The binder covers a patch of a Clostridium NUDIX hydrolase where strands expose hydrophobic and aromatic side chains among several lysines, with acidic loops nearby. It is a 74-residue helical minibinder. The structures and outcomes described here are computed predictions, and none has been tested experimentally.

Target sequence: MEKRIVVVVKGIIKFKNKLLIVKRSDNDDVCPGEWEFPGGKIDFGERPEDALIREIGEEVGLAIKIEGILYTWTTMLNKYKQYIGLNYFCISESDHVTISFEHSDYKWVDEKEIKEYIKDEDILNKLRKIDLDNNKI

Starting binder: GSFTREERLEMYIAEIIASGNPSDEDMERLMRYLRAYLGDEFDAEKRAEIVASAKENFSPEKLAEFLAKLEELQ

This is the structural model for those sequences.
Amino acid sequence: MEKRIVVVVKGIIKFKNKLLIVKRSDNDDVCPGEWEFPGGKIDFGERPEDALIREIGEEVGLAIKIEGILYTWTTMLNKYKQYIGLNYFCISESDHVTISFEHSDYKWVDEKEIKEYIKDEDILNKLRKIDLDNNKI
Amino acid sequence: GSFTREERLEMYIAEIIASGNPSDEDMERLMRYLRAYLGDEFDAEKRAEIVASAKENFSPEKLAEFLAKLEELQ
């Protein structure tokens, strides 16, 4: 079995003092839709930032300005498949979301609300580093 | 590109296992995802790979709990 690395880009997208989360479409009873930051896989030959702009446009219909990487992550599914994630802090000038068929819902959440959806304390700590008033990391 | 249903299951499973000490709720989520991921045949190769990952990441107590629950799925 050939070893593979899949690179994922995610957007932590701000409008005013809120961040965008999206809910995956749930087409079966076993895997109800999870809430997540929007994004997707990088295509071969694509720059990560270009992939993110493309995925966000496709998934939620927003134009974004990328401010920088907030955090990265990696997960080994097995000895042959590794996922690497690049989570960027981004600014949108609009909150007008048009979700694609890949998602069933979206929500703009403030700092207090985000804890209901993101349970990982390390991630919550990284989100707290964002200066939302000044769009800085 | 879009993630397939299988890829989403893989990512959710990997995320819970990587935590190392899942809550009872997360353990129940993990078992639901594994039933869907392993399928009716209970794919032995996929199972072995997931068990190896759990051995790398879970505390001894959680590993024992996981293995017992996994046997119940068969």

Each round makes substitutions in the template, the best binder so far, and is compared with it.

In the first helix, binder Arg8 lies against the target's like-charged Arg24, while Ser53 in the third grazes target Met76 and Leu77. What is the consequence for binding of Arg8→Glu with Ser53→Phe?

Prediction: Reduced binding. No reliable pose emerges, so the cause is unclear, but replacing a like charge does not guarantee a gain.

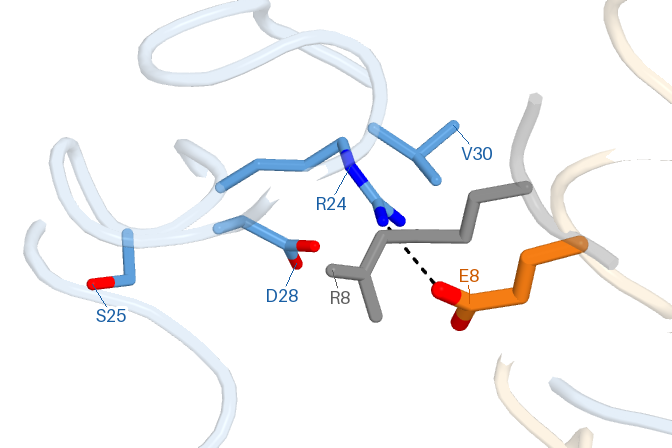
Arg8→Glu near target Arg24 and Asp28, with the old side chain gray, the new one orange and target residues blue. Here and below, any dashes link polar atoms that lie close in one sampled model; the text goes by what most predictions agree on, which may be fewer bonds.

Binder Leu9 rests on target Cys31, and Ala36 on target Val30. Binder Glu10 touches the target's Leu77, pairs with Lys81 and hydrogen-bonds to Tyr83. Do Leu9→Phe, Glu10→Pro and Ala36→Gly compromise recognition?

Prediction: Yes, recognition is compromised. The pose is uncertain, though proline cannot make glutamate's polar contacts, and both proline and glycine may destabilise their helices.

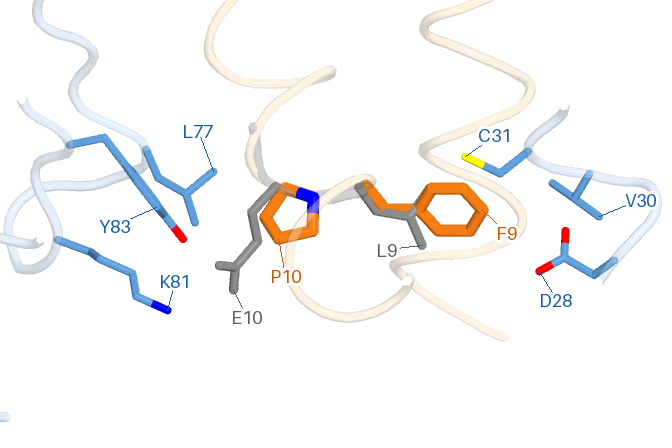
Glu10→Pro and Leu9→Phe overlaid near target Cys31, Lys81 and Tyr83.

Binder Glu7 forms a salt bridge with target Lys41, and Ile50 brushes target Leu77. After Glu7→Arg and Ile50→Val, does binding go down?

Prediction: Yes, it goes down. Repulsion between the new arginine and target Lys41 is plausible, although there is no dependable structure to show it.

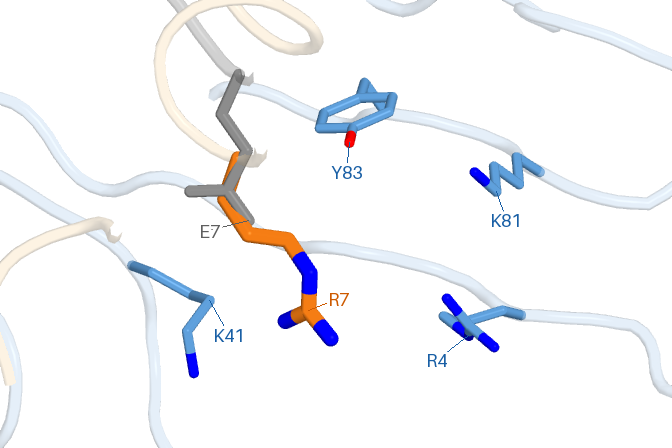
Glu7→Arg near target Arg4, Lys41 and Lys81.

Binder Ser2 hydrogen-bonds to target Glu102, Glu7 pairs with target Lys41, and Glu15 just reaches target Thr75. What do Ser2→Glu, Glu7→Met and Glu15→Lys do to affinity?

Prediction: They leave it about unchanged, and the template stays. With the pose unresolved, a neutral residue at position 7 may be tolerable, or the substitutions may offset one another.

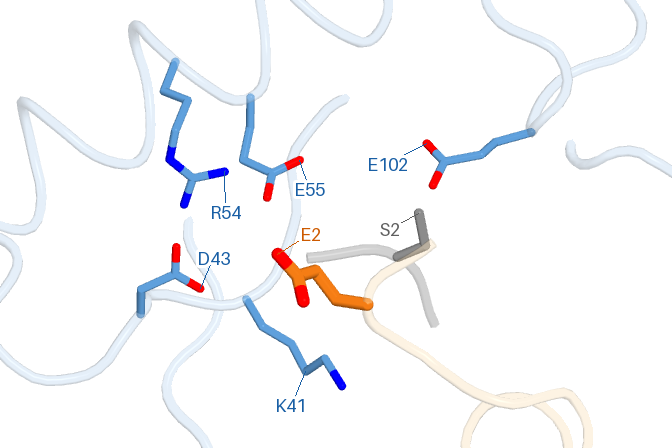
Ser2→Glu overlaid near target Lys41, Glu55 and Glu102.

Binder Glu7 still pairs with target Lys41, while Tyr37 in the second helix skims target Leu77. How does binding fare with Glu7→Lys and Tyr37→Ile?

Prediction: Impaired binding. The variant cannot be placed reliably, but a positive charge facing target Lys41 is again a suspect.

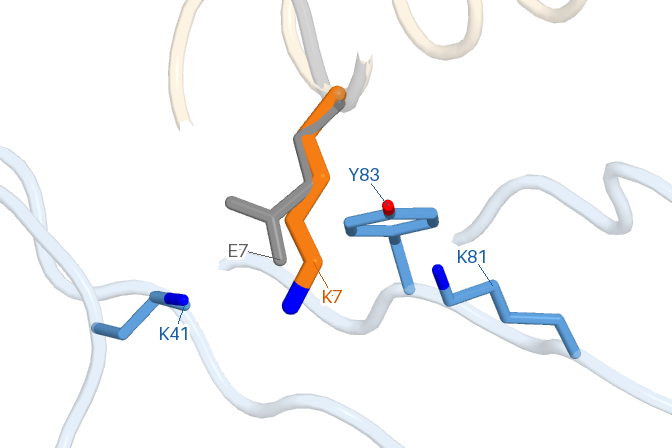
Glu7→Lys overlaid near target Lys41, Lys81 and Tyr83.

The binder's Asp26 and Leu34, in the second helix, and Phe42, in a loop, make no lasting target contact. What follows for binding from Asp26→Asn, Leu34→Ala and Phe42→Gln?

Prediction: Greatly enhanced binding, and all three enter the template. The pose shifts, Asn26 hydrogen-bonds to target Asp120, and binder Arg8 takes over from Arg5 in pairing with target Asp28. Removing a negative charge probably eases the approach to Asp120, although the other two substitutions may contribute.

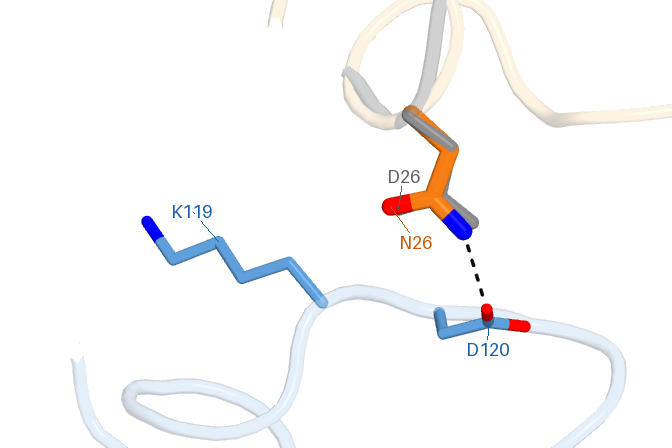
Asp26→Asn near target Lys119 and Asp120.

Binder Ile13 and Ile50 both lightly touch target Leu77. Do Ile13→Tyr and Ile50→Thr compromise recognition?

Prediction: Yes, severely. Tyr13 settles against target Leu77, but Thr50 makes no stable contact and binder Asn26 loses its hydrogen bond to target Asp120. Replacing two isoleucines may disturb how the binder's helices fit together.

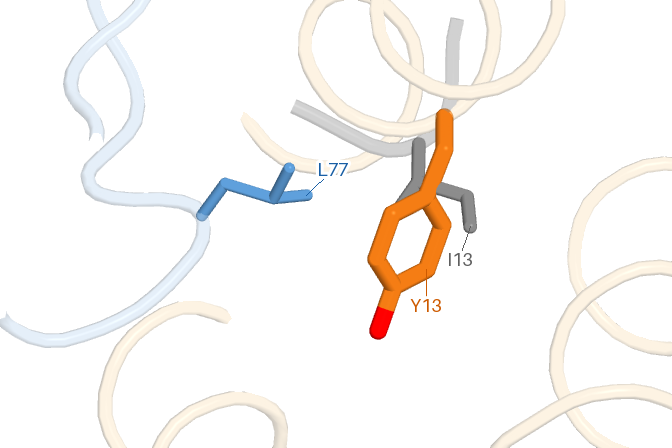
Ile13→Tyr beside target Leu77.

Binder Arg8 now forms salt bridges with target Asp28 and Asp29, and both it and Leu9 lean on target Val30. Does binding fall after Arg8→Met and Leu9→Met?

Prediction: Yes, it falls sharply. Met8 lies against target Arg24, and Met9 has no lasting partner. Losing the charge that holds the acidic loop is a likely cause.

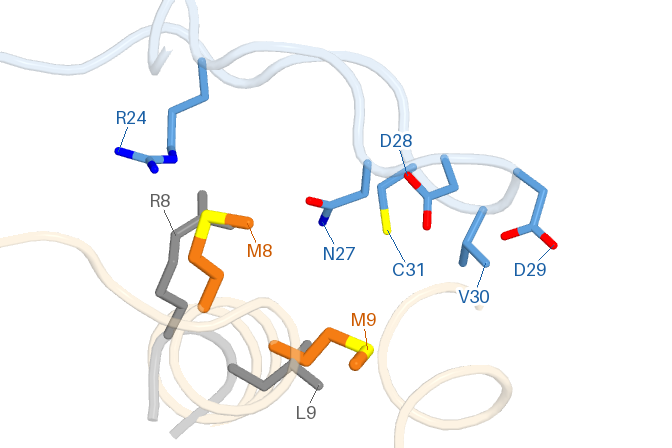
Arg8→Met and Leu9→Met near target Arg24, Asp28, Asp29 and Val30.

Binder Arg8 holds that acidic loop, while Glu10 bonds to target Lys81 and Tyr83. What do Arg8→Trp and Glu10→Leu do to affinity?

Prediction: They lower it greatly. In a shifted pose, Trp8 touches target Arg24, Asp26 and Cys31, while Leu10 keeps only target Leu77. The new packing apparently cannot replace the lost salt bridges.

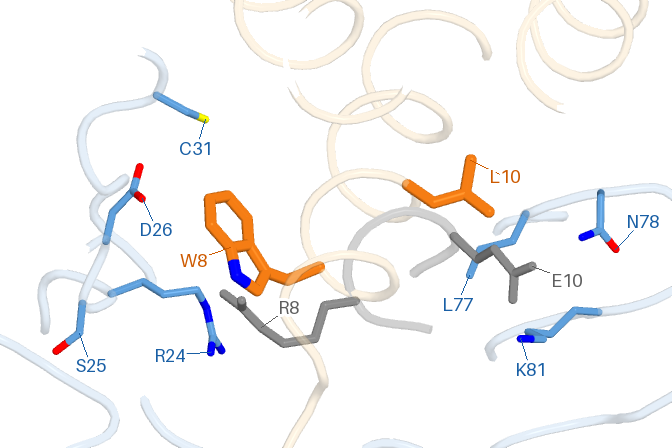
Arg8→Trp and Glu10→Leu near target Arg24, Cys31, Leu77 and Lys81.

Binder Glu7 and Arg8 each face an opposite charge, on target Lys41 and the acidic loop respectively. What is the binding outcome of Glu7→Lys with Arg8→Leu?

Prediction: Severely impaired binding. No trustworthy pose is found, but spoiling both charge matches could account for the loss.

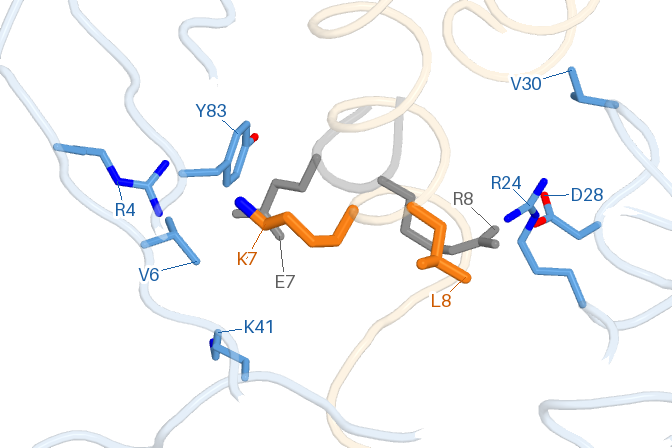
Arg8→Leu and Glu7→Lys near target Asp28, Val30 and Lys41.

In the binder's opening loop, Phe3 covers target Val8, Gly40 and Lys41, and further along Leu9 meets target Val30. How do Phe3→Leu and Leu9→Val affect binding?

Prediction: Enhanced binding, and both are carried forward. Leu3 retains target Val8 and Lys41, and Val9 retains target Val30. Binder Met11 now reaches target Trp73, and Glu15 pairs with target Lys10. The smaller hydrophobic side chains may let the first helix seat better.

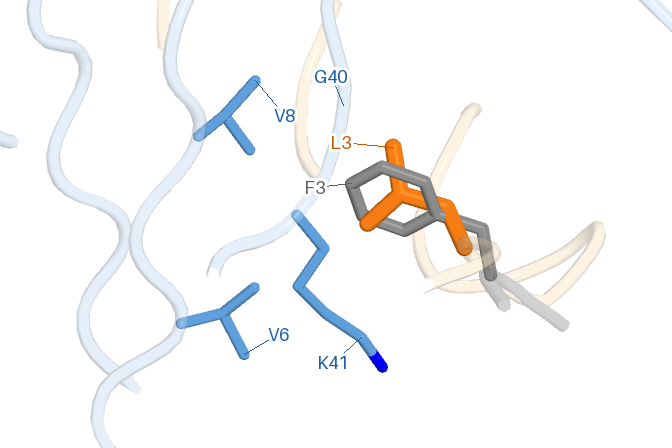
Phe3→Leu near target Val8, Gly40 and Lys41.

Binder Glu7 bridges target Arg4 and Lys41, and Glu49 hydrogen-bonds to target Asn78. Is recognition compromised by Glu7→Asp and Glu49→Phe?

Prediction: Yes, heavily. Asp7 turns to target Lys81 and Tyr83, and Phe49 to target Met76 and Leu77. Aspartate may be too short for the original partners, though the lost bond to Asn78 could matter as much.

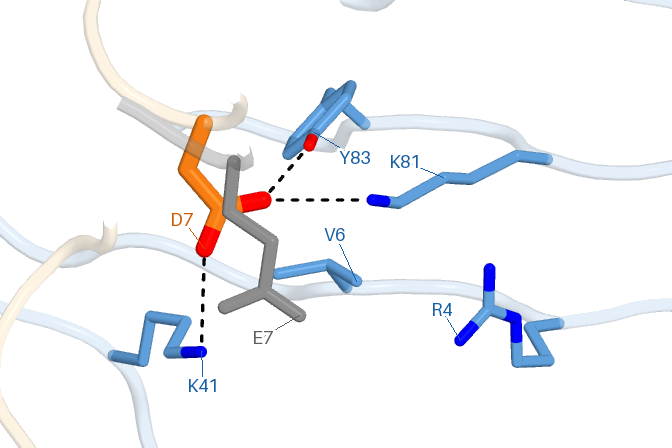
Glu7→Asp among target Arg4, Lys41, Lys81 and Tyr83.

Binder Tyr12 touches target Cys31 and hydrogen-bonds to target Glu36, Ile17 rests on target Thr75, and Ser53 bonds to the backbone of target Met76. Does binding drop with Tyr12→Ile, Ile17→Glu and Ser53→Phe?

Prediction: Yes, it drops steeply. The new contacts are uncertain, but removing hydrogen-bonding hydroxyls and putting charge at a packing position could both be costly.

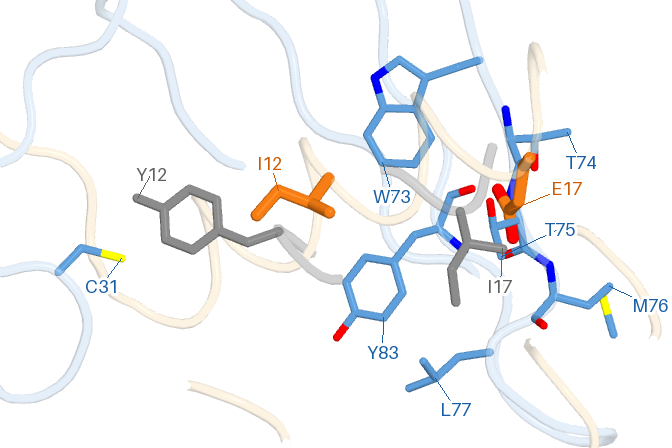
Tyr12→Ile and Ile17→Glu overlaid near target Cys31, Trp73 and Thr75.

Binder Val9 contacts target Val30, and Glu25 lies against target Lys119. What happens to affinity with Val9→Leu and Glu25→Ala?

Prediction: It rises, and both join the template. The restored Leu9 keeps target Val30, Ala25 meets target Glu121, and binder Arg8 gains a salt bridge with target Asp29. Shedding negative charge beside an acidic patch may help, although neither substitution is tested alone.

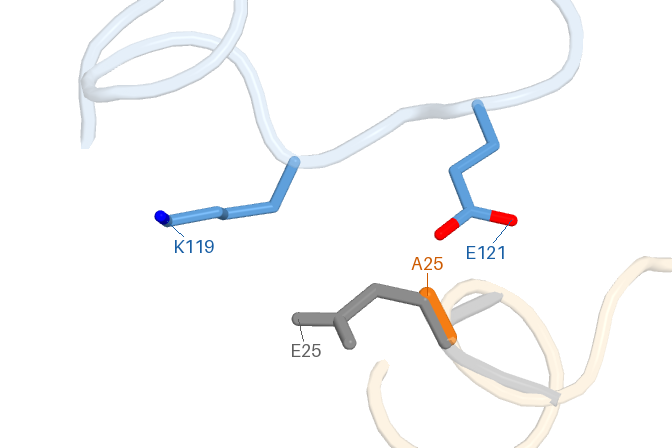
Glu25→Ala near target Lys119 and Glu121.

Binder Arg8 pairs with target Asp28 and Asp29, and Glu10 bonds to target Lys81 and Tyr83. How does binding turn out with Arg8→Tyr and Glu10→Ala?

Prediction: Greatly impaired binding. The binder shifts, leaving Tyr8 on target Arg24 and Ala10 on target Leu77. The missing salt bridges again offer a likely explanation.

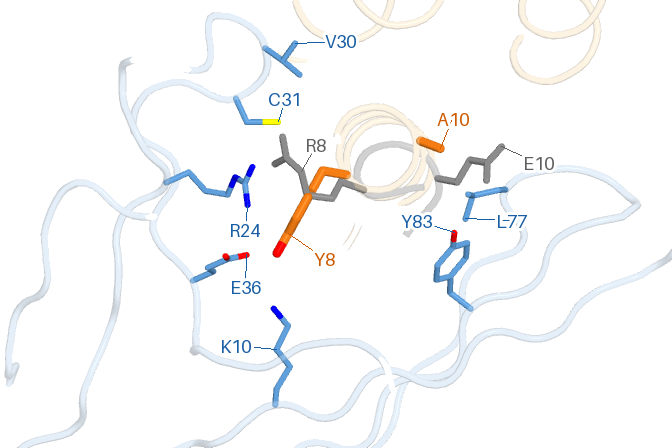
Arg8→Tyr and Glu10→Ala near target Arg24, Leu77 and Tyr83.

Binder Leu9 touches target Val30, while Glu49 and Ser53 hydrogen-bond to the target's Asn78 and Met76 backbone respectively. What is the consequence of Leu9→Ile, Glu49→His and Ser53→Trp?

Prediction: Much reduced binding. Ile9 keeps target Val30 and Trp53 adds a bond to the backbone of target Leu77, but His49 touches target Asn78 without a hydrogen bond. Binder Arg8 also loses target Asp29 and Val30, suggesting a looser hold on the acidic loop.

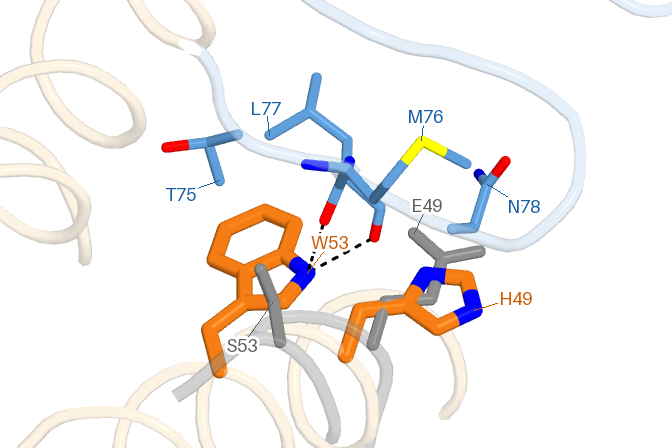
Ser53→Trp and Glu49→His near target Met76, Leu77 and Asn78.

The best design overall is the template from the fourteenth round. It carries Phe3→Leu, Glu25→Ala, Asp26→Asn, Leu34→Ala and Phe42→Gln, has a confidently modelled interface, and is predicted to bind far better than the start.

Final binder: GSLTREERLEMYIAEIIASGNPSDANMERLMRYARAYLGDEQDAEKRAEIVASAKENFSPEKLAEFLAKLEELQ

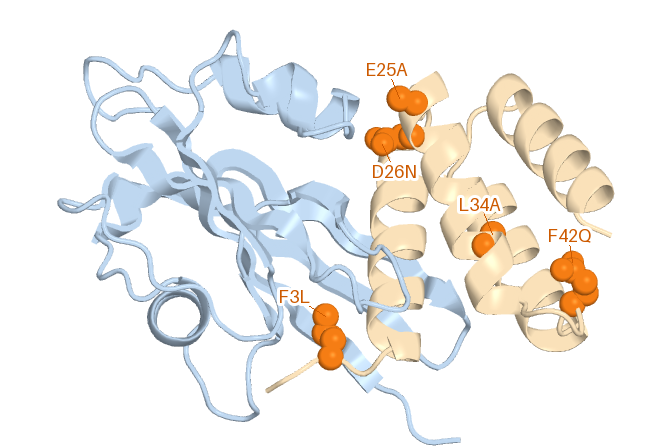
The final complex, with the target pale blue, the binder pale orange and side chains that differ from the start as orange spheres.

Against this target, the predictions favor a first helix with matched charges: Glu7 for target Arg4 and Lys41, Arg5 and Arg8 for the target's Asp28–Asp29 loop, Glu10 for target Lys81, and Glu15 for target Lys10. Modest hydrophobic side chains supply the packing, with Leu3 on target Val8, Leu9 on target Val30, and Met11 and Ala14 on target Trp73 and Tyr83.

Facing the target's acidic stretch from Asp120 to Asp122, they favor the binder's neutral Ala25 and Asn26 and positive Arg29. They also favor keeping the hydrogen bonds of binder Tyr12, Glu49 and Ser53. Because every round combines substitutions, individual effects remain inferences, but the predictions argue against a positive residue at binder position 7, losing Arg8 or Glu10, and aromatic bulk at positions 13, 49 or 53.